Antibody variants against an EfeO-type cupredoxin-like protein

The target was an EfeO-type cupredoxin-like domain-containing protein from Pseudomonadota.

Target sequence: MKNLLIAALFGVISTSVLAGESTFEISIKDHMFSPAELTIPAGERVKLIISNDDASPEEFEGEDFDIEKVIPGNSKGTVFVGPFEPGRYEFVGEFHEATAKGALIVE

Starting antibody Fv, numbered sequentially along each chain: VH: EVQLQQSGAEVVRSGASVKLSCTASGFTFTDNDMHWVKQRPEKGLEWIGWIDAEGNTFYVPKFQGKATMTADTSSNTAYLQLSSLTSEDTAVYYCNAVEETPEPVLDYWGQGTLVTVSA VL: DIVMTQSQKFMSTSVGDRVSITCKASQNVLYTLAWYQQKPGQSPKLMIYSASTRATGVPDRFTGSGSGTDFTLTISNMQSEDLADYFCQQSFEPPPTFGAGTKLELK

Predicted complex (target, then binder):
Amino acid sequence: MKNLLIAALFGVISTSVLAGESTFEISIKDHMFSPAELTIPAGERVKLIISNDDASPEEFEGEDFDIEKVIPGNSKGTVFVGPFEPGRYEFVGEFHEATAKGALIVE
Amino acid sequence: EVQLQQSGAEVVRSGASVKLSCTASGFTFTDNDMHWVKQRPEKGLEWIGWIDAEGNTFYVPKFQGKATMTADTSSNTAYLQLSSLTSEDTAVYYCNAVEETPEPVLDYWGQGTLVTVSA
Amino acid sequence: DIVMTQSQKFMSTSVGDRVSITCKASQNVLYTLAWYQQKPGQSPKLMIYSASTRATGVPDRFTGSGSGTDFTLTISNMQSEDLADYFCQQSFEPPPTFGAGTKLELK
Repeated sequence: MKNLLIAALFGVISTSVLAGESTFEISIKDHMFSPAELTIPAGERVKLIISNDDASPEEFEGEDFDIEKVIPGNSKGTVFVGPFEPGRYEFVGEFHEATAKGALIVE
Repeated sequence: EVQLQQSGAEVVRSGASVKLSCTASGFTFTDNDMHWVKQRPEKGLEWIGWIDAEGNTFYVPKFQGKATMTADTSSNTAYLQLSSLTSEDTAVYYCNAVEETPEPVLDYWGQGTLVTVSA
Repeated sequence: DIVMTQSQKFMSTSVGDRVSITCKASQNVLYTLAWYQQKPGQSPKLMIYSASTRATGVPDRFTGSGSGTDFTLTISNMQSEDLADYFCQQSFEPPPTFGAGTKLELK
């Protein structure tokens, strides 16, 4: 049994990131993405780490971009997206489309 | 060069515990999960579970209570502790990491650690 | 648990041959199927993931195909260094599970 304690500390320490590569995180729980809308920079490729906290598998699928990846239950998956022009790029969890919806907000 | 260097072979008594290590060099443990795999010659390969850099773990159910995974990100080292050892625990244990890239992925395995459980 | 069946434990082959190794899953795993190679005294090596995508550094003579429940690893123009055990593995639902392996031997 895992207890999750989250201490929210507002401090930015960015030490090992090379120019042009940024990492963002999305979680899946109760067949929903969190955050449902994720802001990413335009004009560069970014790495998305998708943590599936549900026991069931999910498929991250871009509706406006050609990316899909099955992420097993209790596992993480990684996708690389972009570079995009500014705009809104929707994605779904294909196995639970009614609830698992989200968007990349590219600025 | 990425390397996963595992600790040396162990001969341990039934009922005891053992702690195996896997030290990464050439990649950042914080970016990748570390997986543990058990192999017995006639039983094949079995995943034990995985641990991330934050210490979050997932155990395959049959290894709950048998295996305990921990990590030390400052030394880039993951650990697998096996408790209440029996003859069924005699095996080679591997650590494994997969590095995701925009190109095809990179797959890294440690060299394996033989654990022999004596009566 | 999903059972992965490799019906041939041994296969006899010759250098230059085309070899096909099969794997059947006990239930639909979509495309979440990997192939591993293991030589005596060595750790496993990932060859194919997502059913058909070669891992980095894997020669193009290795081809994965199939989806759902029936999968094939094909080695065209077999080389002596390809003599090894080959295991399929599903990662659709935990626990990830392996087939028992197919050992390639010289005829």

All structures and binding outcomes here are computed predictions, and none was measured experimentally.

The first variant carried VH G55D in CDR-H2, where the glycine had no steady contact with the target. Predicted affinity was essentially unchanged. The modelled pose differed, but the aspartate found no lasting partner either, and the starting design remained the running best.

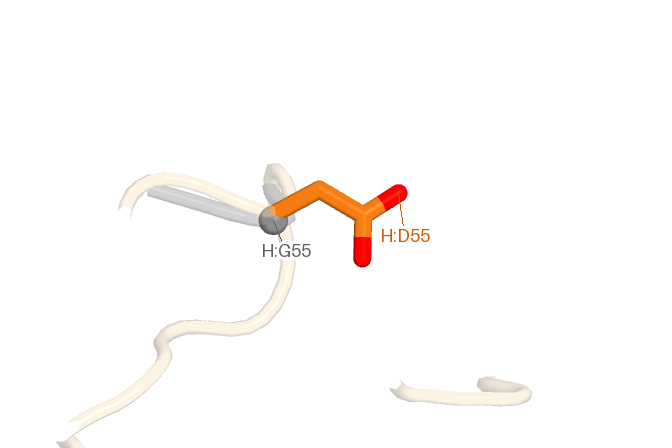
VH G55D, with no target residue near enough to draw; close-ups show old side chains in gray, new ones in orange and target residues in blue. The close-ups each come from a single predicted structure, whose polar contacts are dashed; the description keeps to bonds found in a majority of the models.

Next came VH E100R/VL F92L. E100, in CDR-H3, formed a salt bridge with target K69 and rested against target T78, while F92, in CDR-L3, packed against target P57, V70 and F95. The variant scored far below the running best and could not be placed reliably on the target. Arginine would bring a positive charge toward a lysine, and leucine might cover the hydrophobic patch less fully.

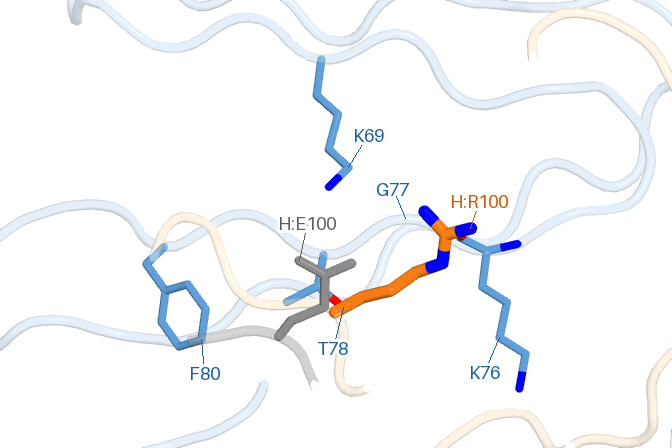
VH E100R overlaid on the earlier pose, near target K69, T78 and F80.

VH D33Q/T101I replaced a CDR-H1 aspartate that paired with target K76 and a CDR-H3 threonine that grazed target F80. This was predicted to impair binding severely, and the pose became uncertain. Neutral glutamine cannot form a salt bridge, though the bulkier isoleucine may also have been responsible.

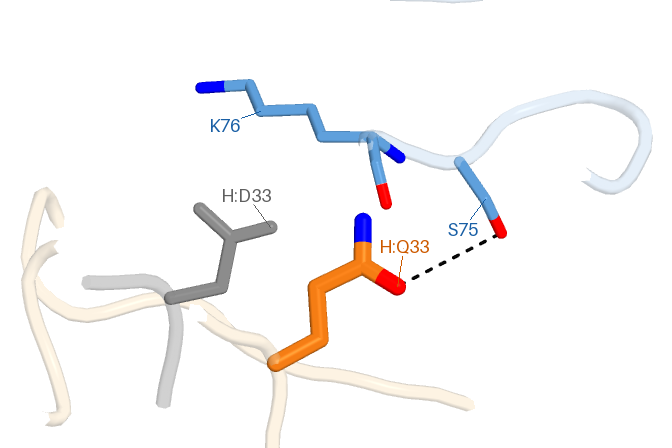
VH D33Q beside target S75 and K76.

In VH P102E/VL F92W, the CDR-H3 proline had lain against target R45 and F80, and the phenylalanine against target P57, V70 and F95. Predicted affinity decreased, with no dependable pose. Glutamate could in principle pair with R45, but it lacks proline's rigid, nonpolar ring, and tryptophan may have been too large for its site.

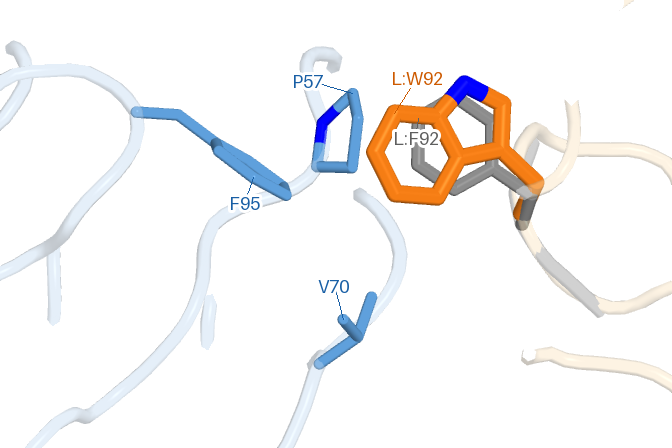
VL F92W overlaid on the earlier pose, with target P57, V70 and F95.

VH T101L/VL T32H changed the threonine at the edge of target F80 and a CDR-L1 threonine packed against target V70. The pair scored far below the running best and left the binding position unresolved. Both replacements added bulk, so crowding at either site was plausible.

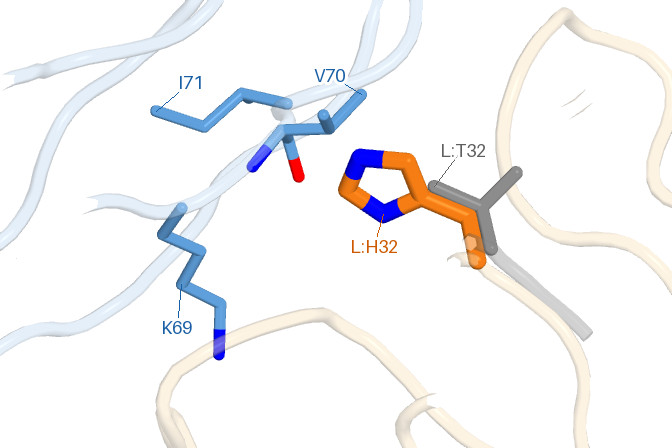
VL T32H overlaid on the earlier pose, near target K69, V70 and I71.

VH F58V/T101P altered a CDR-H2 ring that lay against target N74, along with the threonine brushing target F80. Predicted affinity fell sharply, and no reliable complex emerged. Valine might not reach N74, while proline could have bent the CDR-H3 backbone unfavorably.

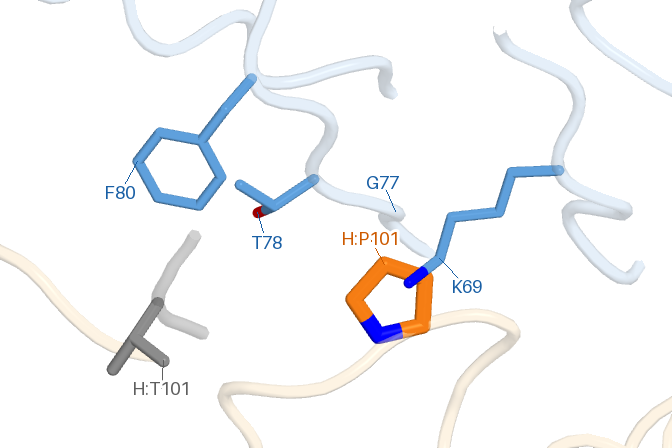
VH T101P overlaid on the earlier pose, near target K69, T78 and F80.

VH V98K/VL S52T involved positions in CDR-H3 and CDR-L2 that had no steady target contact. The variant scored above the starting design and became the running best. Neither new residue engaged the target, the pose shifted, and VH D33 lost its salt bridge with target K76. The contacts did not explain the gain, but that bridge was evidently dispensable in this setting.

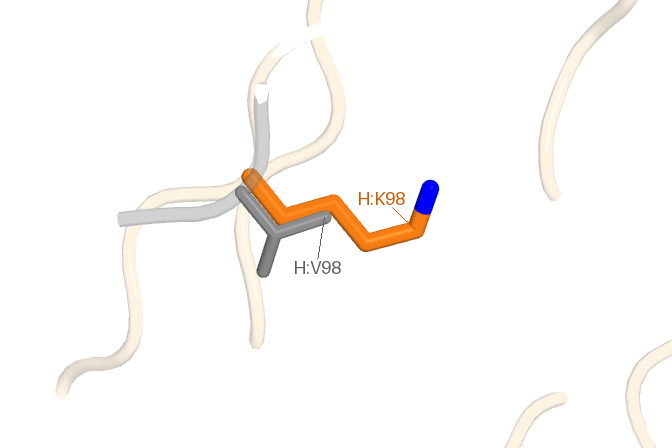
VH V98K, with no target residue within drawing range.

VL P94L replaced a CDR-L3 proline that now sat against the target loop residues P72 and G73. It was predicted to improve binding and was carried forward. In a shifted pose, leucine kept the contact with P72 and packed against N74 in place of G73. Its longer nonpolar side chain probably fitted this surface better, although a freer backbone may also have helped.

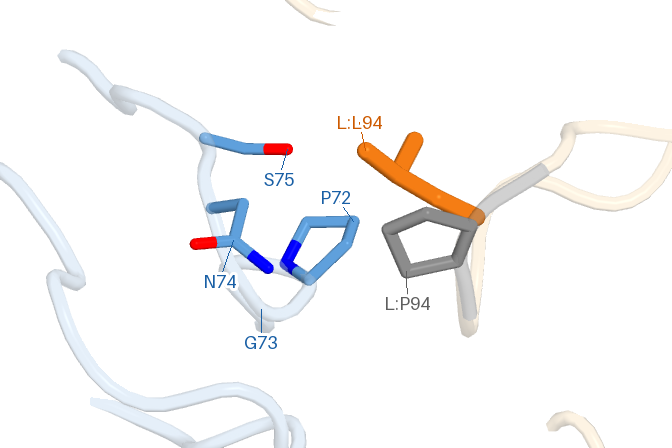
VL P94L with target P72, G73, N74 and S75.

VL T32F/E93Y put aromatic rings in place of the threonine against target V70 and a CDR-L3 glutamate that only skimmed target P72. A large decrease in predicted affinity followed, and the pose was uncertain. As with the earlier histidine, a ring at position 32 may not have fitted, but the tyrosine's share was unknown.

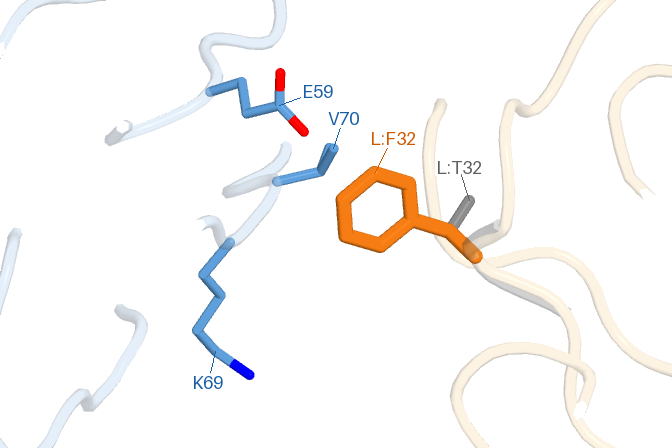
VL T32F overlaid on the earlier pose, near target E59, K69 and V70.

VL P96I changed a CDR-L3 proline with no lasting target contact. It scored far below the running best. The pose shifted, and isoleucine made no steady contact either, so the effect was presumably indirect, perhaps through loop shape.

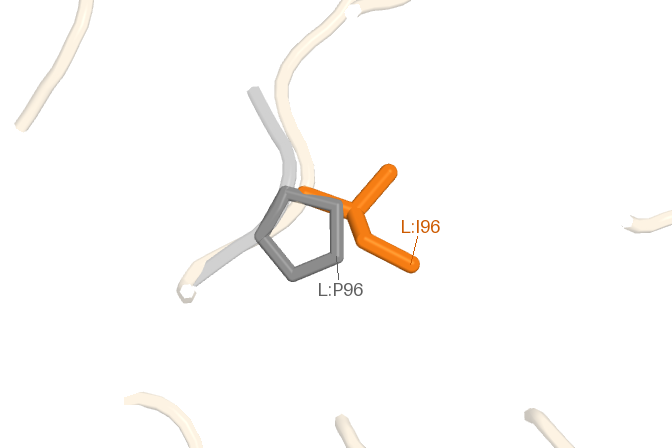
VL P96I, with no target residue close enough to show.

VH D33H/P102V replaced the aspartate, by now only just touching target K76, and the proline resting on target R45 and F80. These replacements were predicted to impair binding greatly. Histidine grazed target N74, and valine had no steady contact. The shifted pose gave the VH T101 backbone a hydrogen bond to target K47, but CDR-H2 lost its hold: W50's hydrogen bond to the N74 backbone, D52's salt bridge with K76 and F58's packing against N74 all disappeared. Those losses probably outweighed the new bond.

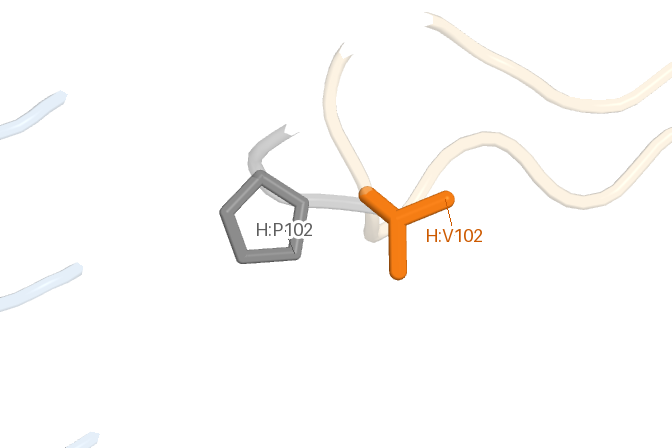
VH P102V with the earlier binder overlaid on the new pose and no target residue near enough to draw.

VL F92W/L94I changed the phenylalanine on target P57, V70 and F95 and the leucine on target P72 and N74. Predicted affinity dropped steeply, without a trustworthy pose. Tryptophan may again have been oversized, or isoleucine, which branches closer to the backbone, may have lacked leucine's fit.

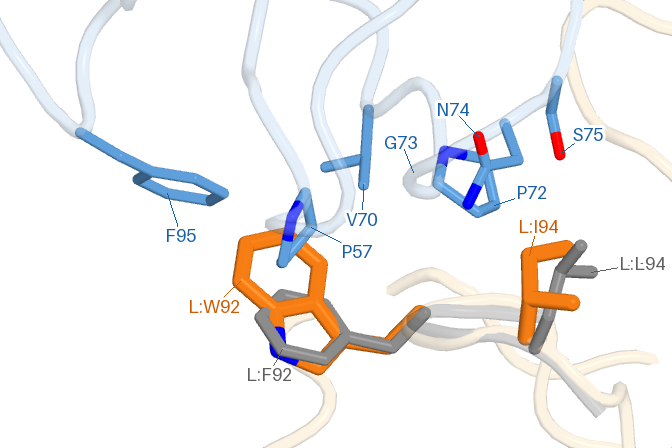
VL F92W/L94I overlaid on the earlier pose, with target P57, V70, P72, N74 and F95.

VL T32Y altered only the threonine against target V70. The variant scored far below the running best and could not be positioned with confidence. Here the loss belonged to position 32 alone, supporting the inference from the histidine and phenylalanine variants that there was little room for a ring.

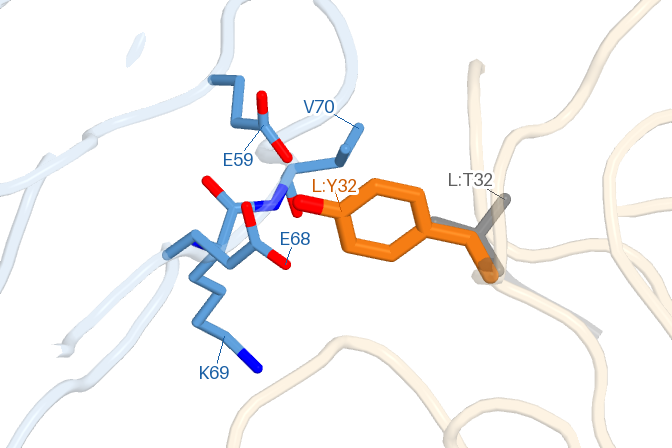
VL T32Y overlaid on the earlier pose, near target E59, E68, K69 and V70.

VH P104G/VL P96I replaced prolines in CDR-H3 and CDR-L3, neither in steady contact with the target. Predicted affinity increased greatly, and this became the running best. Neither new residue made a lasting target contact, so direct interactions did not explain the result. P96I alone had scored far below the same parent, which made the glycine decisive in this pairing, perhaps by letting CDR-H3 relax around the isoleucine. P104G was never tried alone.

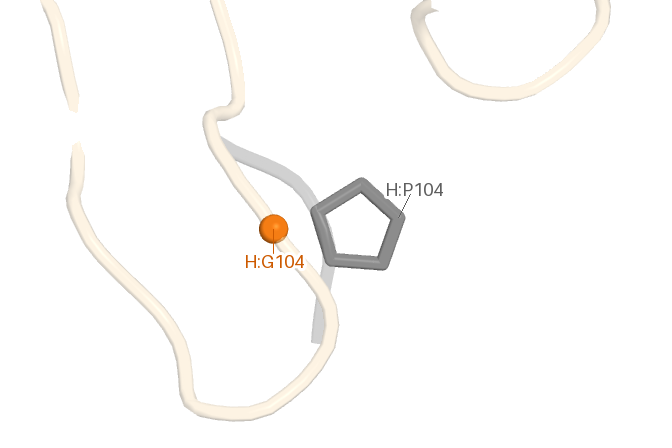
VH P104G, with no target residue close enough to draw.

VH D33E/VL F92L lengthened the acidic side chain at the fringe of target K76 and replaced the ring on target P57, V70 and F95. The combination was predicted to impair binding. Glutamate packed against K76 and hydrogen-bonded to its backbone, and VH D52 also gained packing there. However, L92 retained only P57, and VL L94 lost target P72. The reduced hydrophobic contact probably cost more than the heavy chain gained.

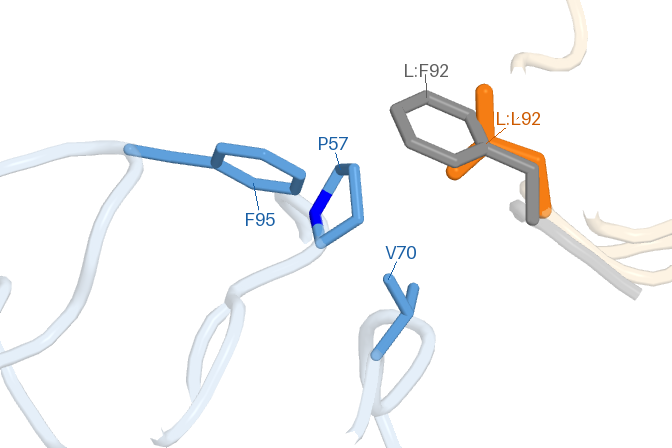
VL F92L with target P57, V70 and F95.

VH D31G/VL F92D changed a CDR-H1 aspartate that brushed target K47 and the phenylalanine covering target P57, V70 and F95. It scored far below the running best, with no reliable pose. Placing a charge against a nonpolar patch was the likelier cause, although the glycine's effect was not separated.

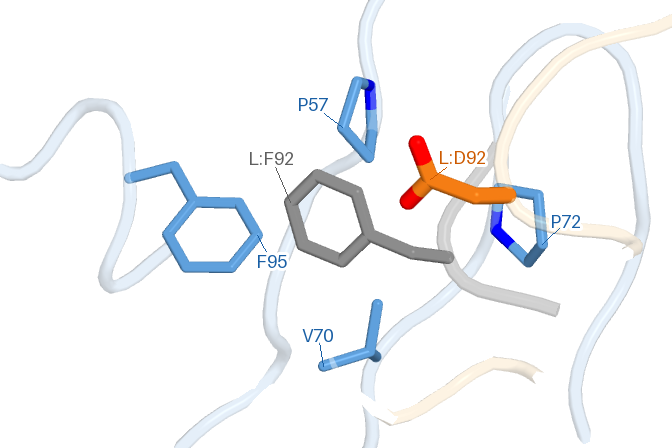
VL F92D near target P57, V70, P72 and F95.

The best design overall carried VH V98K/P104G and VL S52T/P94L/P96I. It scored far above the start, with a confidently modelled interface.

Final sequences: VH: EVQLQQSGAEVVRSGASVKLSCTASGFTFTDNDMHWVKQRPEKGLEWIGWIDAEGNTFYVPKFQGKATMTADTSSNTAYLQLSSLTSEDTAVYYCNAKEETPEGVLDYWGQGTLVTVSA VL: DIVMTQSQKFMSTSVGDRVSITCKASQNVLYTLAWYQQKPGQSPKLMIYSATTRATGVPDRFTGSGSGTDFTLTISNMQSEDLADYFCQQSFELPITFGAGTKLELK

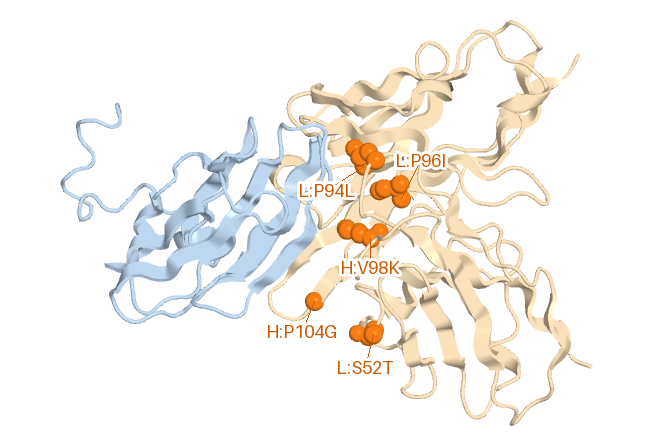
The final complex, with the target in pale blue, the binder in pale orange and the replaced side chains as orange spheres.

For this target, the predictions favor nonpolar light-chain contacts alongside heavy-chain acids that meet its lysines. In VL, they favor phenylalanine at 92 over target P57, V70 and F95, leucine at 94 against target P72 and N74, and a small residue such as threonine at 32 beside target V70. VL L30 packed against target F95, and VL Y31 hydrogen-bonded to target E59 and the V70 backbone, though neither was varied.

In VH, the best model kept acidic D52 and E100 opposite target K76 and K69, aromatic W50 and F58 at target N74, and P102 against target R45 and F80. Of these, W50 and D52 were never varied, and the rest were changed only in pairs.

The predictions argue against rings at VL 32 and against VL P96I without VH P104G. More tentatively, because the replacements came in pairs, they disfavor changing VL F92, VH T101 or VH P102, or reversing the charge at VH 100. They also favor exploring loop positions just away from the interface in combination, since most of the retained replacements made no steady contact with the target.